The surface to be covered, on 3-hydroxyacyl-ACP dehydratase from Bacteroidota, combines a stretch of helix, a strand and several loops. The binder is a 73-residue miniprotein. All structures and binding effects described here are computed, not measured.

Target: MKCPVSGDELLQLIPQRPPFVMIDTLLSAGGNSAETSLTITEDNLFLEKGMFREPGLIENIAQSAAAMNGFSEHSTGGEAKVGFIAGIKDLKIYKLPILGQTISTRIDFMDQVLEFQIVRGRIFDNNDIFAECEMKIFIKNN

Starting binder: MKKYLLTILYKDEDGEYEFPSFNVDEEDVDQVEKFMMAFAKGDLEELEEFLPEFVKDVVGVENIVYVRLYEIN

Computed backbone of the complex, before any changes:
Amino acid sequence: MKCPVSGDELLQLIPQRPPFVMIDTLLSAGGNSAETSLTITEDNLFLEKGMFREPGLIENIAQSAAAMNGFSEHSTGGEAKVGFIAGIKDLKIYKLPILGQTISTRIDFMDQVLEFQIVRGRIFDNNDIFAECEMKIFIKNN
Amino acid sequence: MKKYLLTILYKDEDGEYEFPSFNVDEEDVDQVEKFMMAFAKGDLEELEEFLPEFVKDVVGVENIVYVRLYEIN
Repeated sequence: MKCPVSGDELLQLIPQRPPFVMIDTLLSAGGNSAETSLTITEDNLFLEKGMFREPGLIENIAQSAAAMNGFSEHSTGGEAKVGFIAGIKDLKIYKLPILGQTISTRIDFMDQVLEFQIVRGRIFDNNDIFAECEMKIFIKNN
Repeated sequence: MKKYLLTILYKDEDGEYEFPSFNVDEEDVDQVEKFMMAFAKGDLEELEEFLPEFVKDVVGVENIVYVRLYEIN
């Protein structure tokens, strides 16, 4: 499996399923970072009045981290693991993406303590930053 | 017995983001799932209809930014 990854292959990397999928493509992935993209379409669950709402931004970051982890697991013969957001710190939401826009999300691995992974997530489009936060993710083993 | 955790991100009256978690009994899971779907769709009438009592005293629905139910065993 090579980046970029999309469609059914992307769904193998994450536990979420439609209509709760908030990433389209895993553009790149390394051991310590990943980048995804999402185009905001009319059928997106979190679209309201032409804007992609805050819960979509949070899911986009979480699912980007899940895709990074799933890509790593798939490369070693493993399967996507189930997890949940255990914490969010330093959340800044500067503005909301709009219908038709394509956003990118960068995930940087920060730390791992037992089952808790700490990542930094940043959502942007060229010169525009939409949101960023530190996210603590509990990853269920087994 | 399965264990469930409801996580909510909200903006408090000082404009700061708070991320509380609530234990959810199995008997309340159906109501919480309807609440989450109503939130995801932006359906204000269903949000009020399915709002759990244990959330009501902590967070007003208009201040919720994100909500998710997890099965954590």

Substitutions are always in the binder. Each mutant is compared with the parent, the best design so far.

## Mutant 1

What does T7E+F19M+F39M+Y70W do to the starting binder? It underperforms in silico. The changes span strand 1, a loop, helix 1 and strand 4, but neither design docks convincingly, so contacts cannot explain the result.

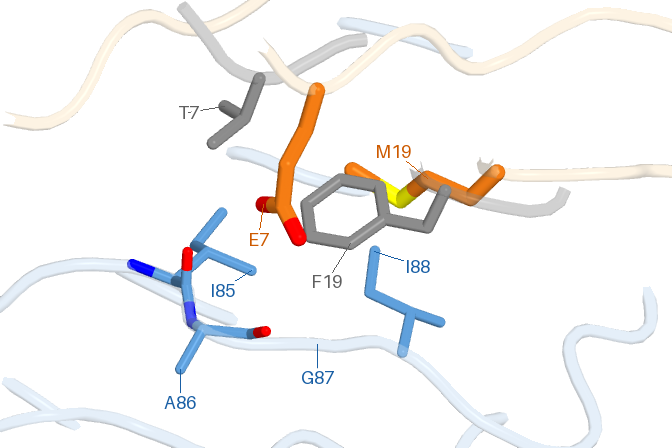
F19M and T7E near target I85, A86, G87 and I88, with old side chains gray, new ones orange and target residues blue. In every panel, a dashed line is a polar contact in that particular model; the discussion ignores those that don't recur across predictions.

## Mutant 2

How does Y66F fare? Predicted binding is reduced. This strand 4 substitution removes only a hydroxyl, but without a reliable pose for either design, its role is unclear.

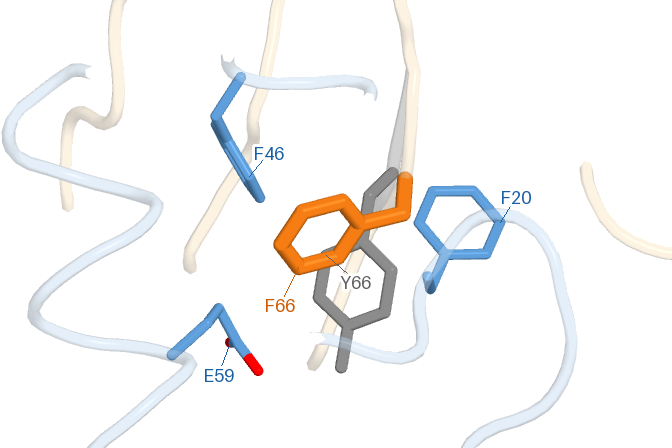
Y66F near target F20, F46 and E59, with the parent laid onto the mutant's pose.

## Mutant 3

What about Y70E? It is expected to hurt. An acid replaces an aromatic ring on strand 4, and the binder's placement remains uncertain.

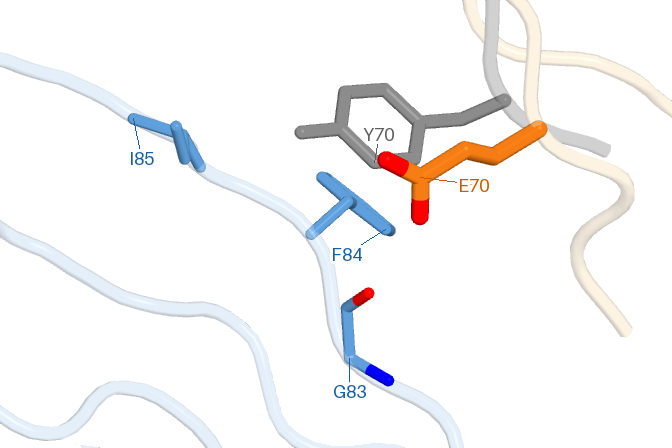
Y70E near target G83, F84 and I85.

## Mutant 4

What comes of F19D+A40I+Y66F+Y70R? Predicted affinity decreases. Two aromatics become charged and helix 1 gains bulk, but again there is no dependable interface to interpret.

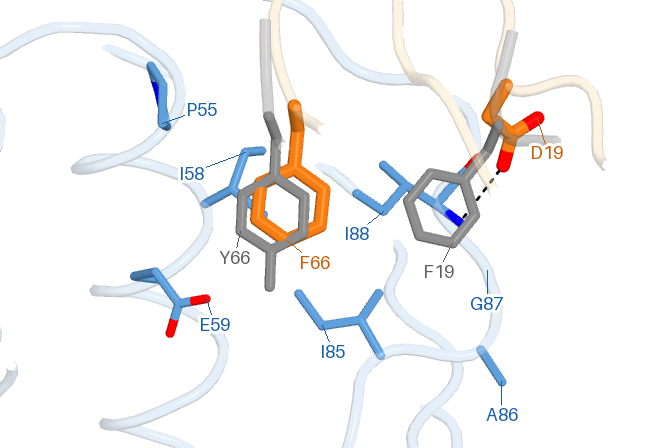
Y66F and F19D near target P55, I58, E59 and I85 through I88.

## Mutant 5

How does A40L+N63D+R68K compare? It outperforms the parent in silico and takes its place, and a credible pose now appears. L40, on helix 1, rests against target F20 and F46, which a leucine can plausibly reach better than an alanine. K68, on strand 4, forms a salt bridge with target E59, while D63, in a loop, makes no lasting contact. No substitution can be credited alone.

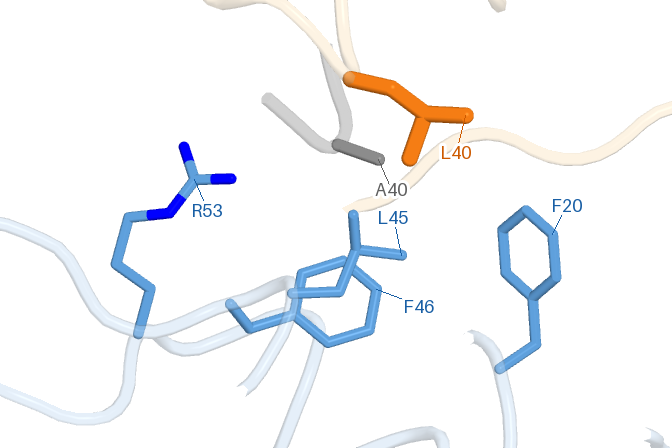
A40L near target F20, L45, F46 and R53.

## Mutant 6

What follows from F19W+F39M+Y66E? The modelled interaction gets much weaker, and the pose becomes unreliable. In the parent, loop residue F19 lies along target I85 through I88, and F39 covers target P55. Y66 nestles against target P55, I58, E59 and I85 and hydrogen-bonds to E59. A glutamate there might repel E59, though all three aromatic contacts are disturbed together.

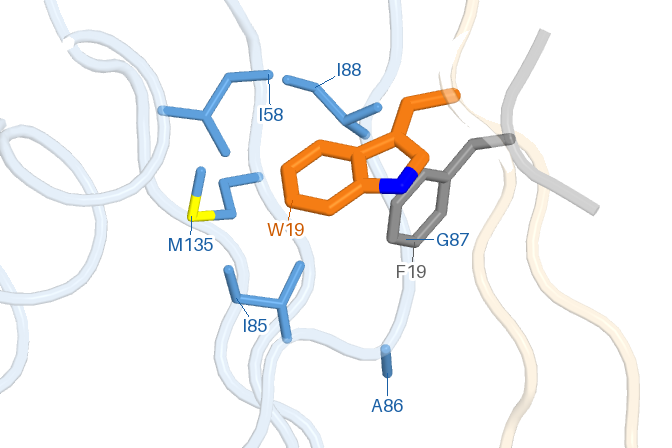
F19W near target I58, I85 through I88 and M135.

## Mutant 7

And Y66H on its own? Predicted affinity falls. Histidine keeps the hydrogen bond to target E59 and still meets P55 and I58, but no longer packs against E59 or I85. The smaller ring probably fills the site less well, so the hydrogen bond alone seems insufficient.

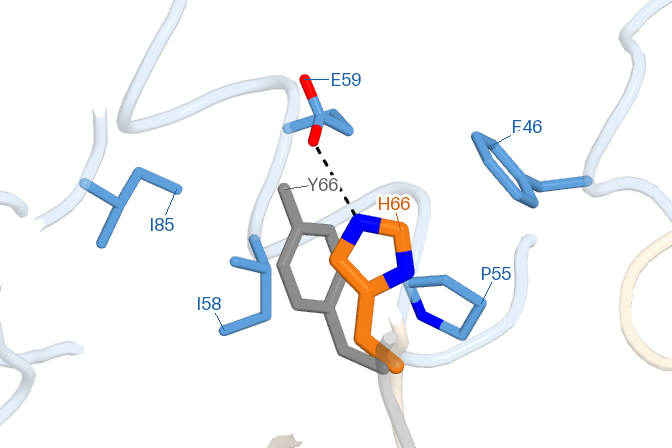
Y66H near target F46, P55, I58, E59 and I85.

## Mutant 8

Where does F19W+V65R+Y70L lead? Predicted binding is sharply reduced, with no trustworthy pose. Besides the F19 contact, the parent has V65 against target E54, and Y70 against target F84 with a hydrogen bond to the I85 backbone. Leucine's side chain cannot make that bond, and tryptophan may be too bulky at 19. Arginine could in principle pair with E54, but any benefit is hidden here.

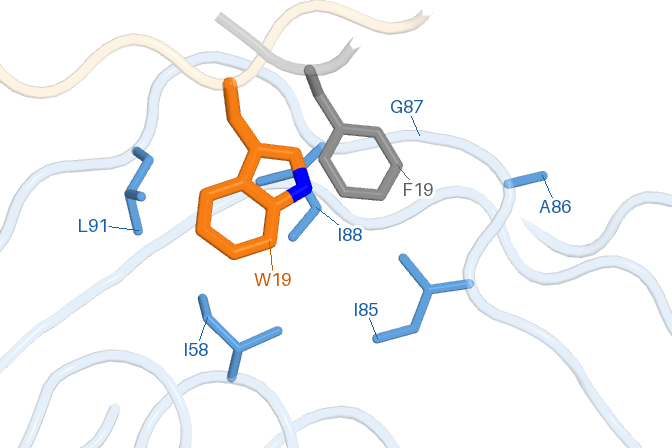
F19W near target I58, I85 through I88 and L91.

## Mutant 9

What is the effect of M36Y? Predicted binding is improved, and the substitution is carried forward. Neither side chain at this helix 1 position touches the target consistently, so the contacts do not explain the gain.

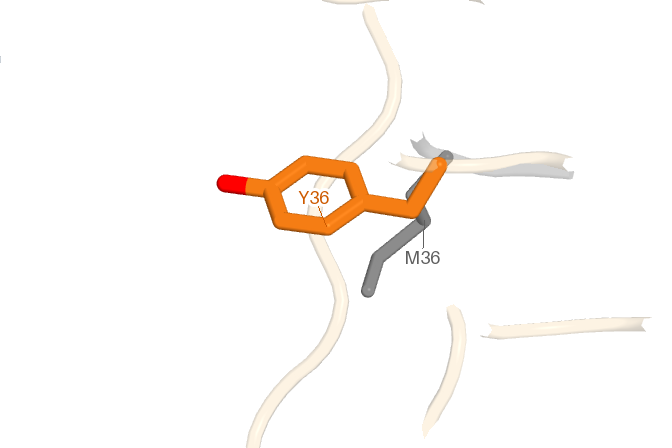
M36Y, with no target residue close enough to be drawn.

## Mutant 10

How does Y17R perform? Predicted affinity decreases steeply, and the binder loses its settled placement. Y17, on strand 2, lies against target L91 and I93. These nonpolar side chains probably suit a broad ring better than a flexible, charged chain.

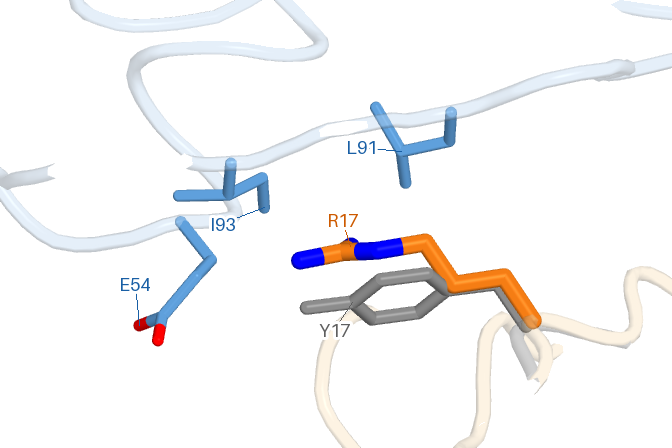
Y17R near target E54, L91 and I93, with the mutant laid onto the parent's pose.

## Mutant 11

What happens with L9E+F19L+K68F? It underperforms badly in silico and no longer docks reliably. L9, on strand 1, touches target I58 and L91, an unpromising setting for an acid. The mutant also gives up the ring at 19 and the charge that pairs with target E59. Any of these could contribute.

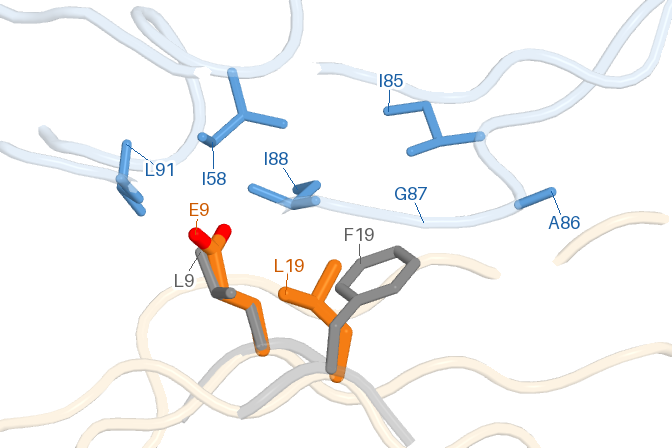
F19L and L9E near target I58, I85 through I88 and L91, with the mutant laid onto the parent's pose.

## Mutant 12

What does Y17F+F39L+L40R+Y66E bring? The modelled interaction gets far weaker, leaving the pose in doubt. Charges replace L40, which now leans only on target F20, and Y66, the partner of target E59. Both seem poor matches, and they obscure the milder changes facing target L91 and I93 (Y17F) and P55 (F39L).

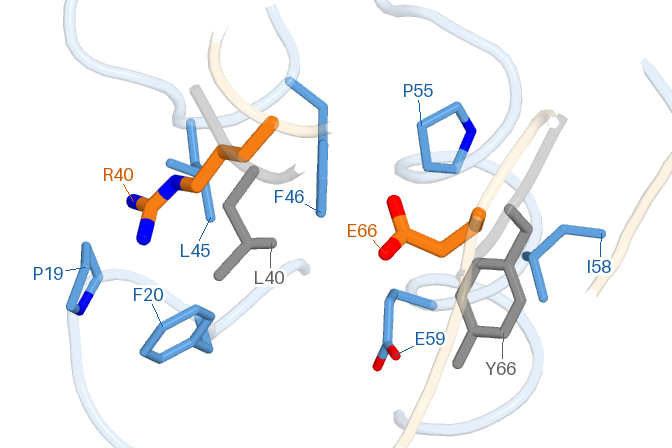
Y66E and L40R near target P19, F20, L45, F46, P55, I58 and E59, with the mutant laid onto the parent's pose.

## Mutant 13

What if the substitution is Y17P? It is expected to hurt greatly, and no firm pose remains. Like arginine, proline removes the aromatic ring from target L91 and I93. Lacking a backbone NH, it may also distort strand 2.

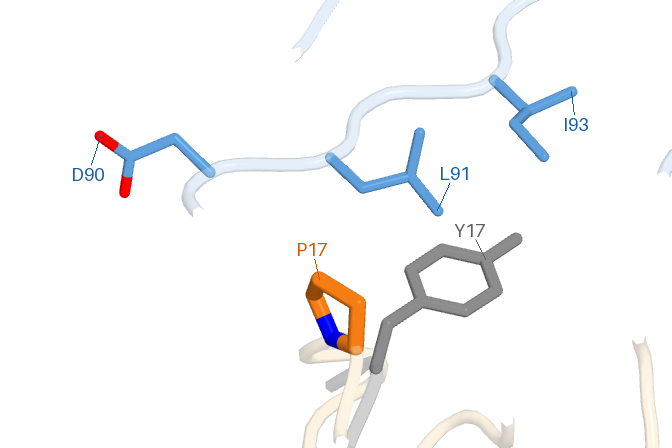
Y17P near target D90, L91 and I93, with the mutant laid onto the parent's pose.

## Mutant 14

How does T7S+D43E+V59A+V61A turn out? Predicted affinity increases, making this the parent. S7 only grazes target I85, as T7 did, and the three loop positions have no persistent target contact before or after. Binder I72 even loses its packing against target F84, so the contacts leave the gain unexplained.

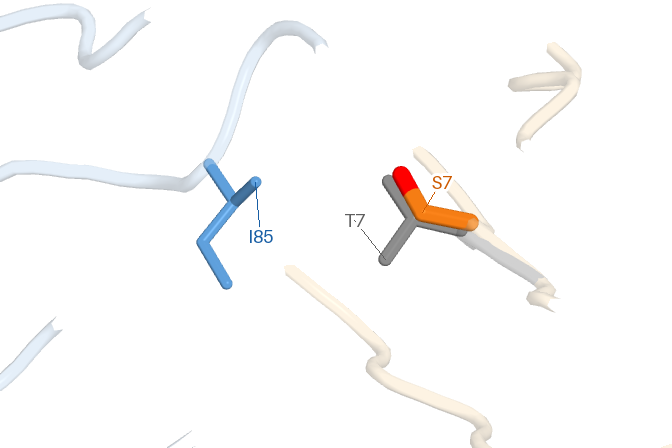
T7S near target I85.

## Mutant 15

What does Y66F+Y70W do? Predicted binding is reduced. F66 keeps tyrosine's packing but loses the hydrogen bond to target E59. W70 covers target F84 and I85 but loses the bond to the I85 backbone. With the packing preserved, the missing hydroxyls are the likely cause, though their shares cannot be separated.

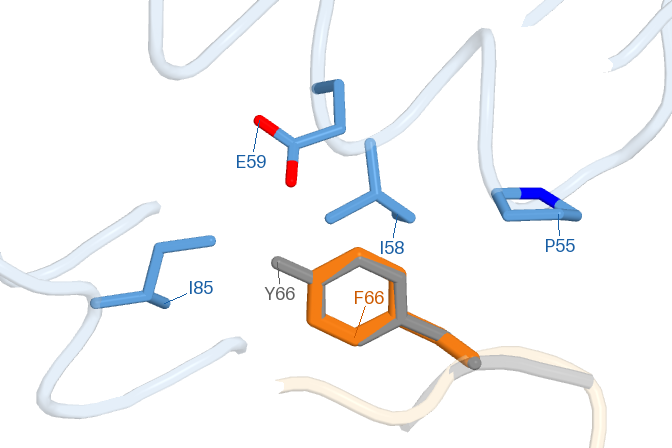
Y66F near target P55, I58, E59 and I85.

## Mutant 16

What is the result of L9M+L40V+K68N? Predicted affinity drops heavily, and the docking becomes uncertain. Methionine puts a longer chain by target I58 and L91, valine may fall short of target F20, and neutral asparagine cannot form the salt bridge to target E59. No single cause is isolated.

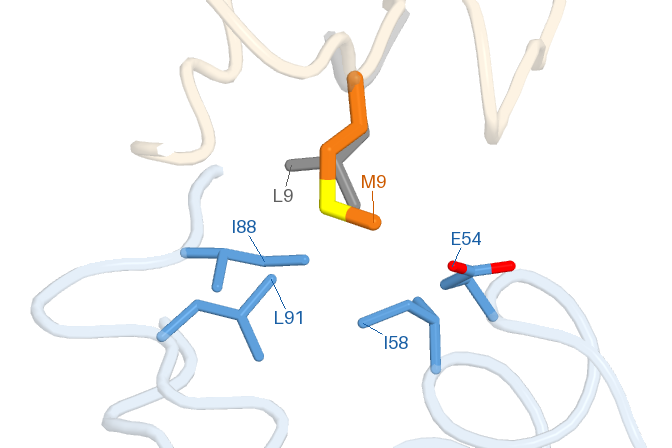
L9M near target E54, I58, I88 and L91.

## Mutant 17

How does L9V+I72L fare? The modelled interaction gets stronger, and both substitutions are kept. V9 holds on to target I58 but lets go of L91, while loop residue L72 settles against target F84, which I72 only brushed. That renewed contact may outweigh the lost one, or valine may simply suit the strand.

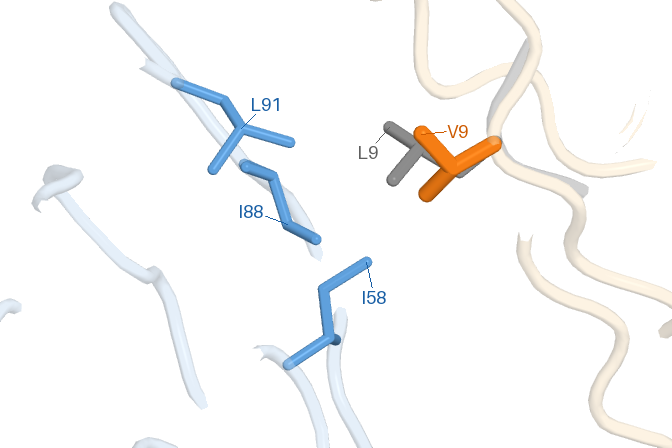
L9V near target I58, I88 and L91.

## What the predictions favor

Mutant 17 is the best design overall, with a confidently modelled interface and far better predicted binding than the start. It carries T7S+L9V+M36Y+A40L+D43E+V59A+V61A+N63D+R68K+I72L.

Final binder: MKKYLLSIVYKDEDGEYEFPSFNVDEEDVDQVEKFYMAFLKGELEELEEFLPEFVKDVAGAEDIVYVKLYELN

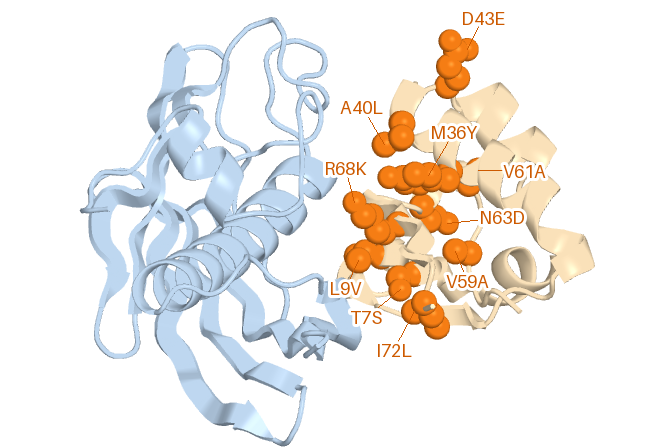
The final complex, with the target pale blue, the binder pale orange and side chains that differ from the start as orange spheres.

The predictions favor aromatic rings on this target's nonpolar surface. Binder Y17 covers target L91 and I93, F19 follows I85 through I88, and F39 caps P55. At binder positions 66 and 70, tyrosine offers both packing and a hydrogen bond: Y66 spans the target helix and I85 and bonds to E59, while Y70 meets F84 and bonds to the I85 backbone.

Aliphatic side chains complete the fit, with binder V9 on target I58, L40 on F20, V65 on E54, and L5 and L72 on F84. Binder K68 and E16 supply opposite charges for target E59 and K92. The L5 and E16 contacts are untested by substitution.

The models argue most directly against arginine or proline at binder position 17 and histidine at 66. From combined substitutions, they also suggest avoiding charges at the nonpolar contacts, replacing F19 or F39, losing the hydroxyls at 66 and 70, or removing the positive charge at 68.